# Fitting a minibinder to a Campylobacter lari WG repeat-containing protein

This site on the WG repeat-containing protein from Campylobacter lari poses a mixed chemical problem. A binder has to satisfy the backbone hydrogen bonds of an exposed strand, cover the hydrophobic side chains beside it and accommodate charges of both signs around the rim.

Target sequence: MKFCFFYNDIATVKLNGKWGLINKNGDFIISPIYDYISHLNENFITIQIGNKYGFSDKNGKIITEPKFDDTNGFYENLISVLINDKWGFIDTNGEFIIKPKFDYAGNFNEGLADIKLNEKWGFINNKGEIVINPIFDEVESFYNKAAIVQLNGKWGFVDTSGNIIK

Starting binder, 70 residues: DLTDDDADIDIEVVSENFVIIRLKAKDPEIDVIDLIKLAAKVAKKELGDNFSYQIEAEDTTATVYGRKIN

Structure prediction before any mutation:
């Protein structure tokens, strides 16, 4: 379900040039100390100081303070993060489940995330294990048990086990 | 603490999907935190649950930016 009633009961607020979060009564959940705050989804919030990203839940519990250079969002209980020019994934406690090691990491969908390693694309599972070796020139996220891929300039499909589908 | 009578309130319906509510405190000694609380209550009353909203406030002003959900 994409909608959560509680999501509609919080608002971002900018006070004296700094962002915070308030409940429906106007009480601060997150004090206005950040350079920017935005919704990550209905349950999670990004918090920023300068160009660095951190995360909080909607109740103000800090997952991490701002330290990451980028994120692709929260999917399948993992948050993609860029730090030291490598992508990895943290859990909702701010602990790395998949340590930063990829040149790029997309979002998890249907249990797999696209990753780029040495100019080629492959896929990993939610433990960070390579399921589909990085051999593709381009990939898209899995949808309905298949992903669009390009191998040696030719487009095709791959299943969740890495078998090329005609 | 504050009520609608404590601020000048302007509601601009930009489109069916975007509404701006501007509050200006009548008394310049009003705490901006209390003005934020009034802005949140006005936004809830005027926009209800069909809008998400963001508030910007400083000094004696607060502005609600309401966007229709969906």
């Amino acid at each position: 379900m994409k909608f959560c009633f509680f999501y509609n009961d919080i608002a971002t607020v900018k006070l004296n040039g700094k962002w915070g979060l308030i409940n429906k009564n106007g009480d601060f959940i997150i004090s206005p100390i950040y350079d920017y705050i935005s919704h990550l989804n209905e349950n999670f919030i990004t918090i920023q100081i300068g160009n660095k990203y951190g995360f909080s839940d909607k109740n103000g519990k800090i997952i991490t303070e701002p330290k990451f250079d980028d994120t692709n969002g929260f999917y399948e209980n993992l948050i993609s993060v860029l730090i030291n020019d490598k992508w990895g994934f943290i859990d909702t406690n701010g602990e790395f489940i998949i340590k930063p090691k990829f040149d790029y990491a997309g979002n998890f969908n249907e249990g797999l995330a696209d990753i780029k390693l040495n100019e080629k694309w492959g896929f990993i599972n939610n433990k960070g294990e390579i399921v589909i070796n990085p051999i593709f020139d381009e990939v898209e996220s899995f949808y309905n048990k298949a992903a669009i891929v390009q191998l040696n300039g030719k487009w095709g499909f791959v299943d969740t086990s890495g078998n090329i589908i005609k | 603490d504050l009520t609608d009578d404590d601020a000048d309130i302007d509601i601009e319906v930009v489109s069916e999907n975007f509404v701006i509510i501007r509050l200006k405190a009548k008394d310049p000694e009003i705490d901006v935190i209390d003005l934020i609380k009034l802005a949140a209550k006005v936004a809830k009353k005027e926009l209800g649950d069909n809008f998400s909203y963001q508030i910007e406030a400083e000094d004696t002003t607060a502005t609600v930016y309401g966007r229709k959900i969906n």

All structures and binding effects described here are computed predictions, not measurements.

In the starting model, I55 and A57 of binder strand 3 pair with the target backbone at T12 and K14. Binder helix 1 lays V32, I33 and I36 over a patch formed by target V13, L15 and F28. Each mutant is made from the best design so far and compared with it.

## K37->D

The model predicts impaired binding for K37->D, so the starting design stands. In helix 1, binder K37 lies against target G26 and forms a salt bridge with target D27. The mutant cannot be placed reliably, but setting one carboxylate opposite another plausibly turns attraction into repulsion.

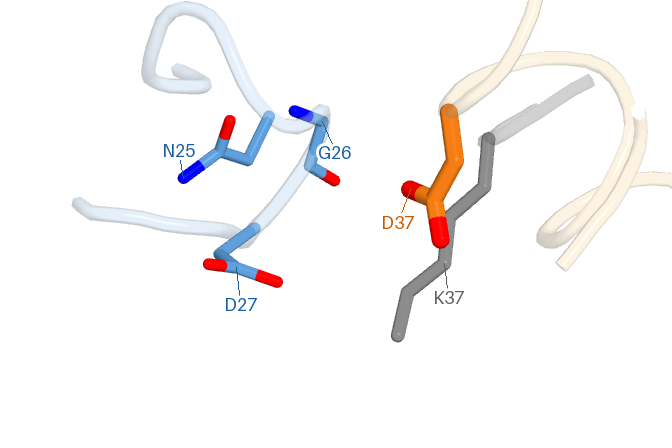
Binder K37->D, with the old side chain gray, the new one orange and target N25, G26 and D27 blue. Dashes in these pictures mark polar contacts in a single prediction; the discussion ignores those that don't recur across predictions.

## I33->Y

Predicted affinity increases with I33->Y, and this mutant becomes the best design so far. From helix 1, isoleucine touches target F28, whereas tyrosine reaches both F28 and L15. The broader ring probably covers more of this hydrophobic patch.

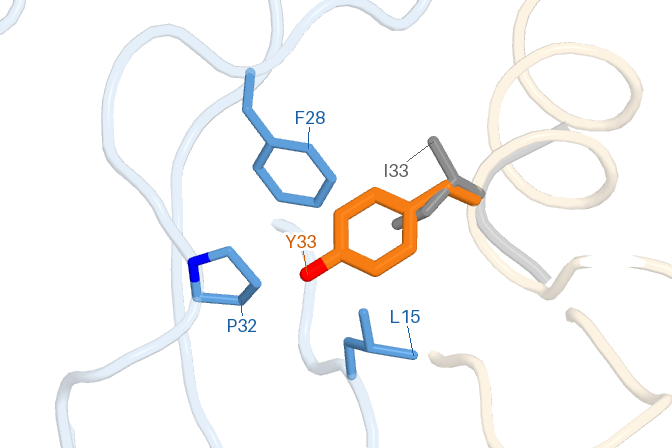
Binder I33->Y with target L15, F28 and P32.

## K44->Q

The calculation suggests better binding for K44->Q, which is also carried forward. The helix 1 lysine only grazes target K24, a like charge. Glutamine settles against that residue and hydrogen-bonds to its backbone. Relief of repulsion and the new bond may both contribute.

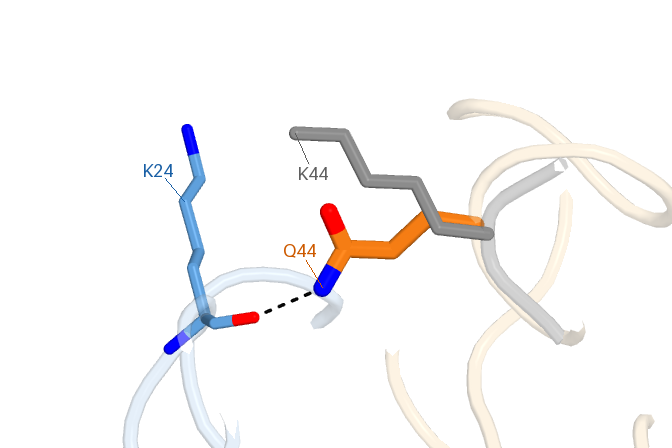
Binder K44->Q beside target K24.

## E56->Q

Modelled binding is essentially unaltered by E56->Q, and glutamate stays. Either side chain rests against target K14 from strand 3. Since the neutral amide does about as well, the negative charge appears dispensable despite the neighbouring lysine.

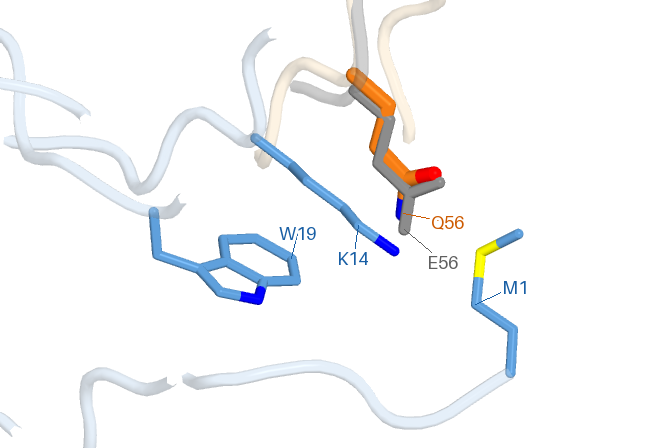
Binder E56->Q with target M1, K14 and W19.

## I36->M

Computed affinity falls sharply with I36->M, so isoleucine is kept. On helix 1 it contacts target V13, L15 and F28; methionine keeps V13 and F28 but trades L15 for I22. Both residues are hydrophobic, so I suspect shape: a compact, branched side chain may fill this space better than a long, flexible one.

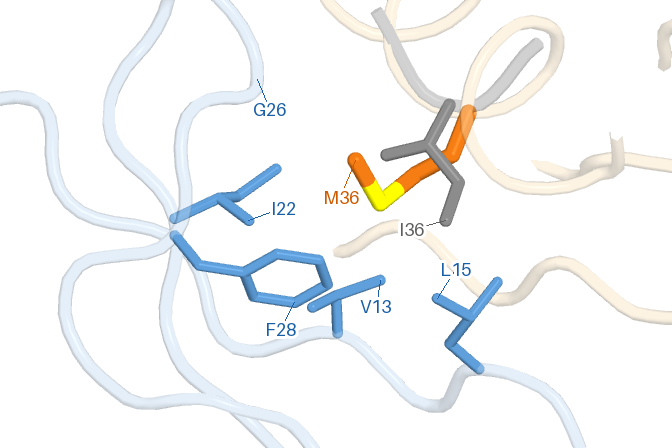
Binder I36->M among target V13, L15, I22, G26 and F28.

## I55->L

The prediction for I55->L is roughly unchanged binding, and it is not adopted. Leucine preserves the strand 3 backbone bonds to target T12 and K14, along with the packing against V13. It also reaches target I22, while binder I36 loses touch with target V13, so gain and loss may cancel.

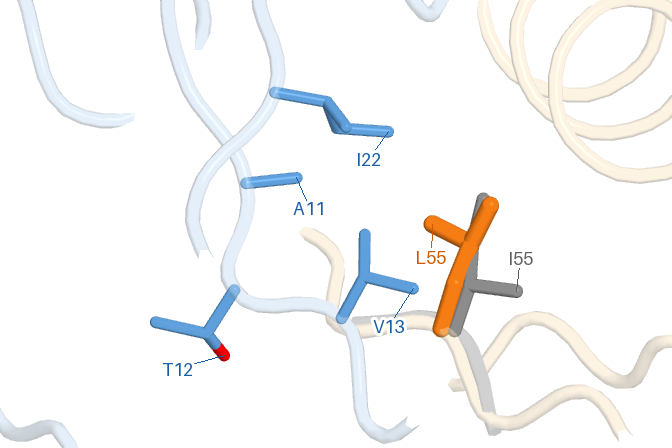
Binder I55->L with target A11, T12, V13 and I22.

## E56->K

The model gives severely impaired binding for E56->K, which is dropped. Glutamate lies against target K14, whereas lysine leaves it for target W19. Given that glutamine is tolerated, the likely trouble is the arrival of a positive charge beside target K14, more than the loss of a negative one.

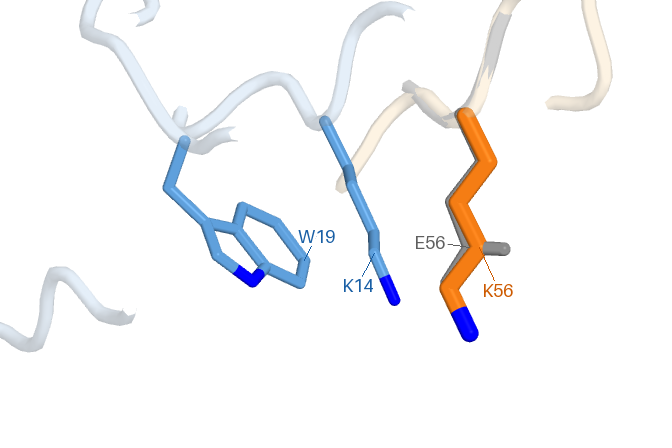
Binder E56->K with target K14 and W19.

## I69->L

Expected affinity holds about level with I69->L, and isoleucine remains. This binder loop residue brushes target F5 as isoleucine and target F6 as leucine. With so little contact either way, there seems little for the swap to change.

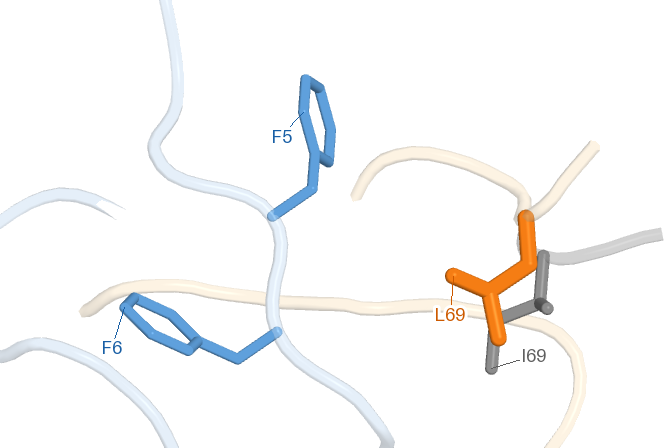
Binder I69->L near target F5 and F6.

## R67->K

The calculation suggests far better binding for R67->K, making this the best design so far, with Y33 and Q44 retained. Arginine, on strand 4, has no persistent contact with the target, whereas lysine lies against target F5.

The change spreads to strand 3, where binder S52 now meets target Y7 and binder Q54 hydrogen-bonds to the backbone of target K2 and C4. Charge is conserved, so my reading is that the slimmer side chain lets the target's N-terminal segment settle across the binder's sheet.

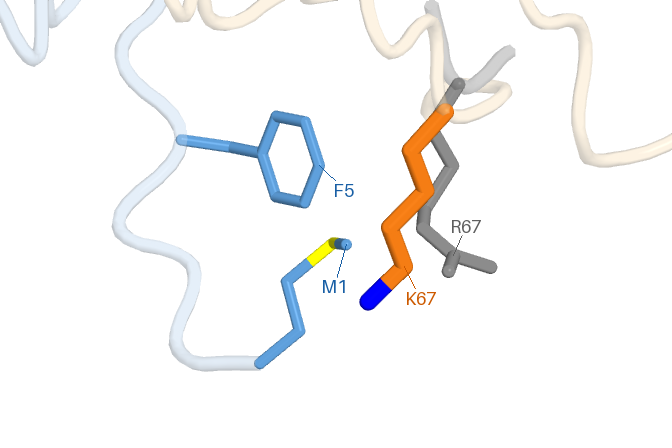
Binder R67->K with target M1 and F5.

## S52->N

Modelled binding is much the same after S52->N, so serine stays. On strand 3, serine touches target F5 and Y7, and asparagine adds F6. Binder Q44 also gains target D9, and binder E58 gains target N16. The contacts do not explain why these additions bring no benefit.

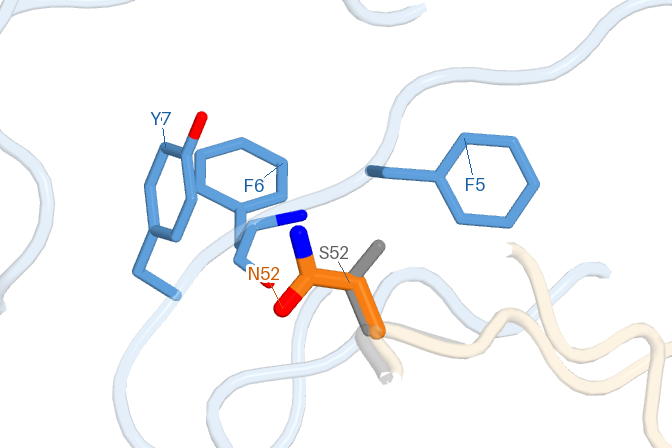
Binder S52->N with target F5, F6 and Y7.

## K37->L

Predicted affinity drops steeply with K37->L, and lysine is retained. The mutant has no dependable docked arrangement to inspect. Leucine could in principle cover target G26, but it cannot form the salt bridge to target D27. With both an acidic and a hydrophobic replacement faring worse, the positive charge looks important.

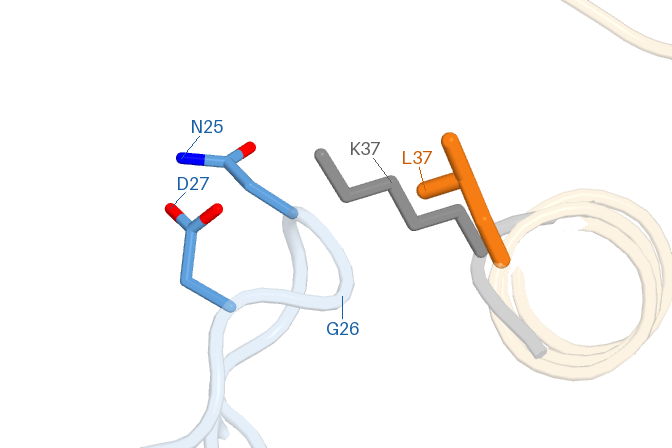
Binder K37->L with target N25, G26 and D27.

## S52->L

The prediction for S52->L is little change in binding, and serine again stays. Like asparagine, leucine adds target F6 to F5 and Y7, and binder Q44 picks up target D9. Binder Q54 also gains a hydrogen bond to target T12. Small, amide and aliphatic side chains fare alike, so the position appears permissive.

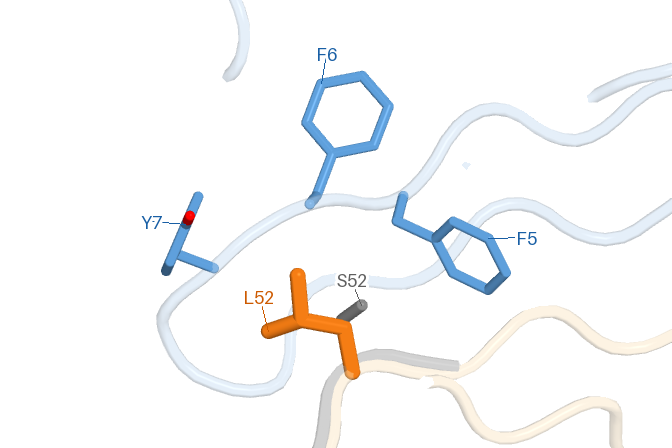
Binder S52->L with target F5, F6 and Y7.

## V32->I

The model shows practically unaltered binding for V32->I, which is not taken forward. Both side chains meet target L15 from helix 1, and the extra carbon finds no new partner.

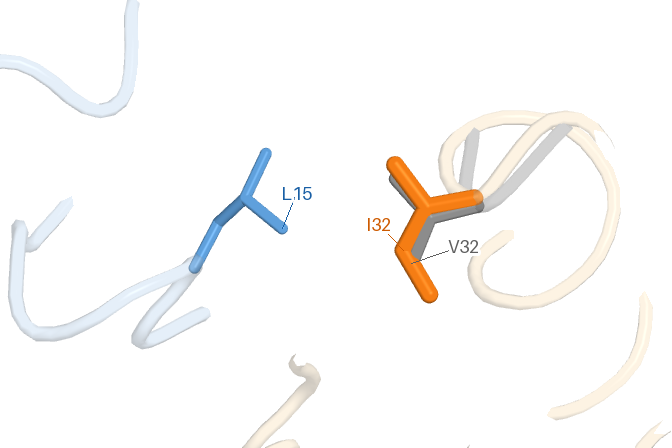
Binder V32->I beside target L15.

## F18->K

Computed affinity decreases greatly with F18->K, so phenylalanine is kept. Its ring, on strand 2, only skims target F3 and F5, and lysine makes no lasting contact at all.

Other losses fall on strand 3. Binder S52 parts from target F5 and Y7, and binder Q54 loses its hydrogen bond to the target K2 backbone while gaining one to T12. The ring probably supports the surface that receives the target's aromatic N-terminal segment, a role that its light direct contact understates.

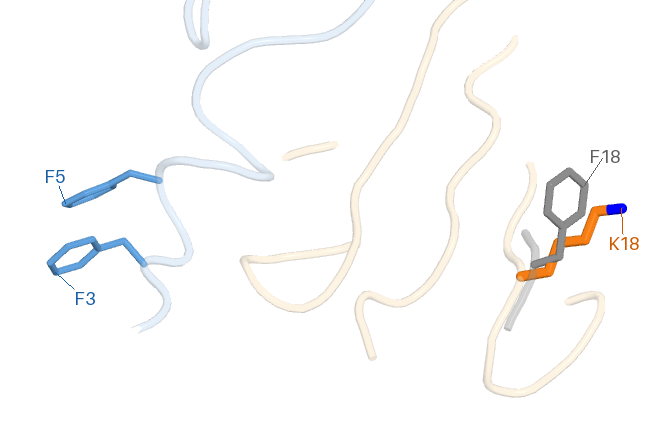
Binder F18->K with target F3 and F5.

## I69->L in the K67 background

The calculation again suggests about the same binding for I69->L, and the design is left as it is. With binder K67 present, this loop position rests against target Y7 as either isomer. In the mutant, binder S52 loses target Y7 and binder Q54 gains a hydrogen bond to target T12, changes that may offset each other.

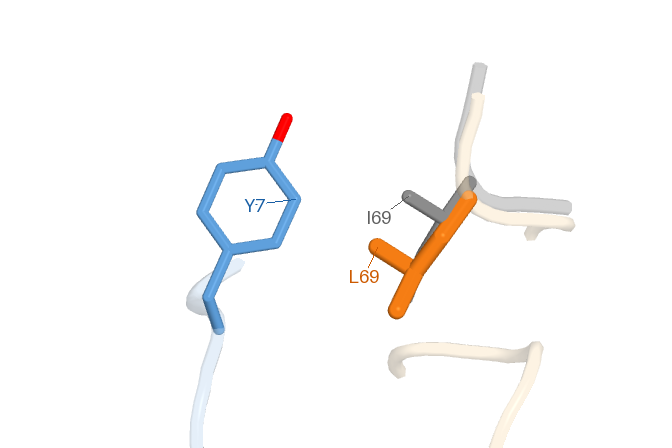
Binder I69->L beside target Y7.

## Q54->P

The model predicts badly impaired binding for Q54->P, which is discarded. From strand 3, glutamine hydrogen-bonds to the backbone of target K2 and C4 and contacts F3, F5 and T12. Proline retains only a glancing touch on T12.

Binder S52 and K67 also lose target F5, and binder Y65 loses target F3; a new backbone hydrogen bond from binder D49 to target N8 does not compensate. Proline removes the side-chain amide and suits a β-strand poorly, and either effect could loosen the target's N-terminal segment.

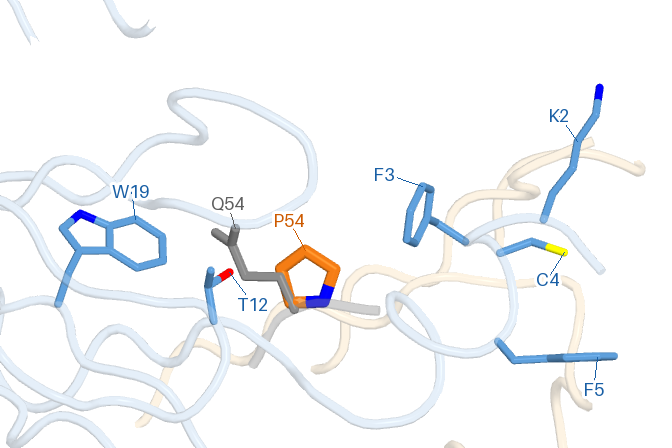
Binder Q54->P with target K2, F3, C4, F5, T12 and W19.

## I55->T

Expected affinity is far lower with I55->T, so isoleucine stays. It pairs with the backbone of target T12 and K14 while covering V13, and no trustworthy placement emerges for the mutant. Threonine keeps the β-branch but is smaller and polar. Since leucine is tolerated, hydrophobic bulk seems to matter more here than β-branching.

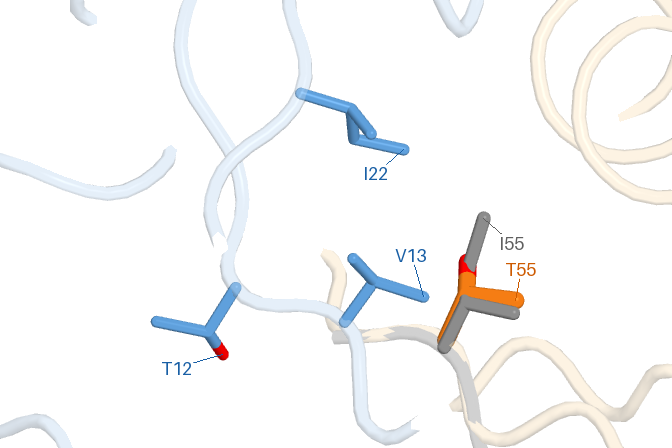
Binder I55->T with target T12, V13 and I22.

## The design with I33->Y, K44->Q and R67->K

The best design overall carries these three mutations. It is predicted to bind far better than the start, and its interface is modelled with confidence.

Final sequence: DLTDDDADIDIEVVSENFVIIRLKAKDPEIDVYDLIKLAAKVAQKELGDNFSYQIEAEDTTATVYGKKIN

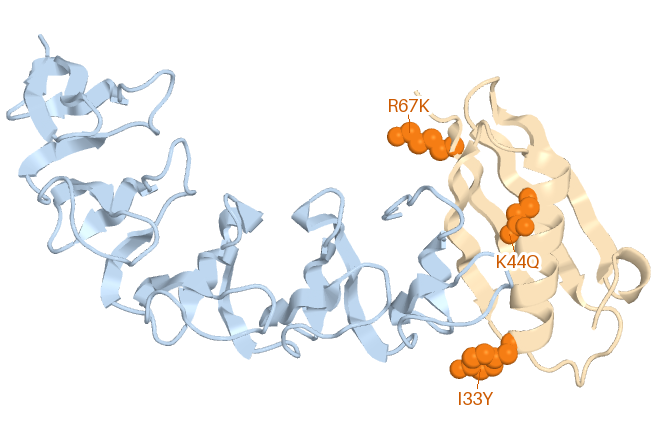
The whole final complex, with the target pale blue, the binder pale orange and side chains that differ from the start as orange spheres.

The predictions favor a binder that pairs its backbone with the target strand through positions 55 and 57, with a substantial hydrophobic residue, isoleucine or leucine, at 55. On helix 1, they favor tyrosine at 33 and isoleucine at 36 over the target's V13, L15 and F28 patch, lysine at 37 opposite target D27, and neutral glutamine at 44 beside target K24. The target's N-terminal segment appears best served by binder F18, Q54 and K67: an aromatic support, a hydrogen-bonding amide and a slender basic side chain.

Binder positions 32, 52 and 69 accept the alternatives tried without predicted gain, and 56 can be acidic or neutral. The changes to avoid, on these predictions, are aspartate or leucine at 37, lysine at 18 or 56, methionine at 36, proline at 54 and threonine at 55.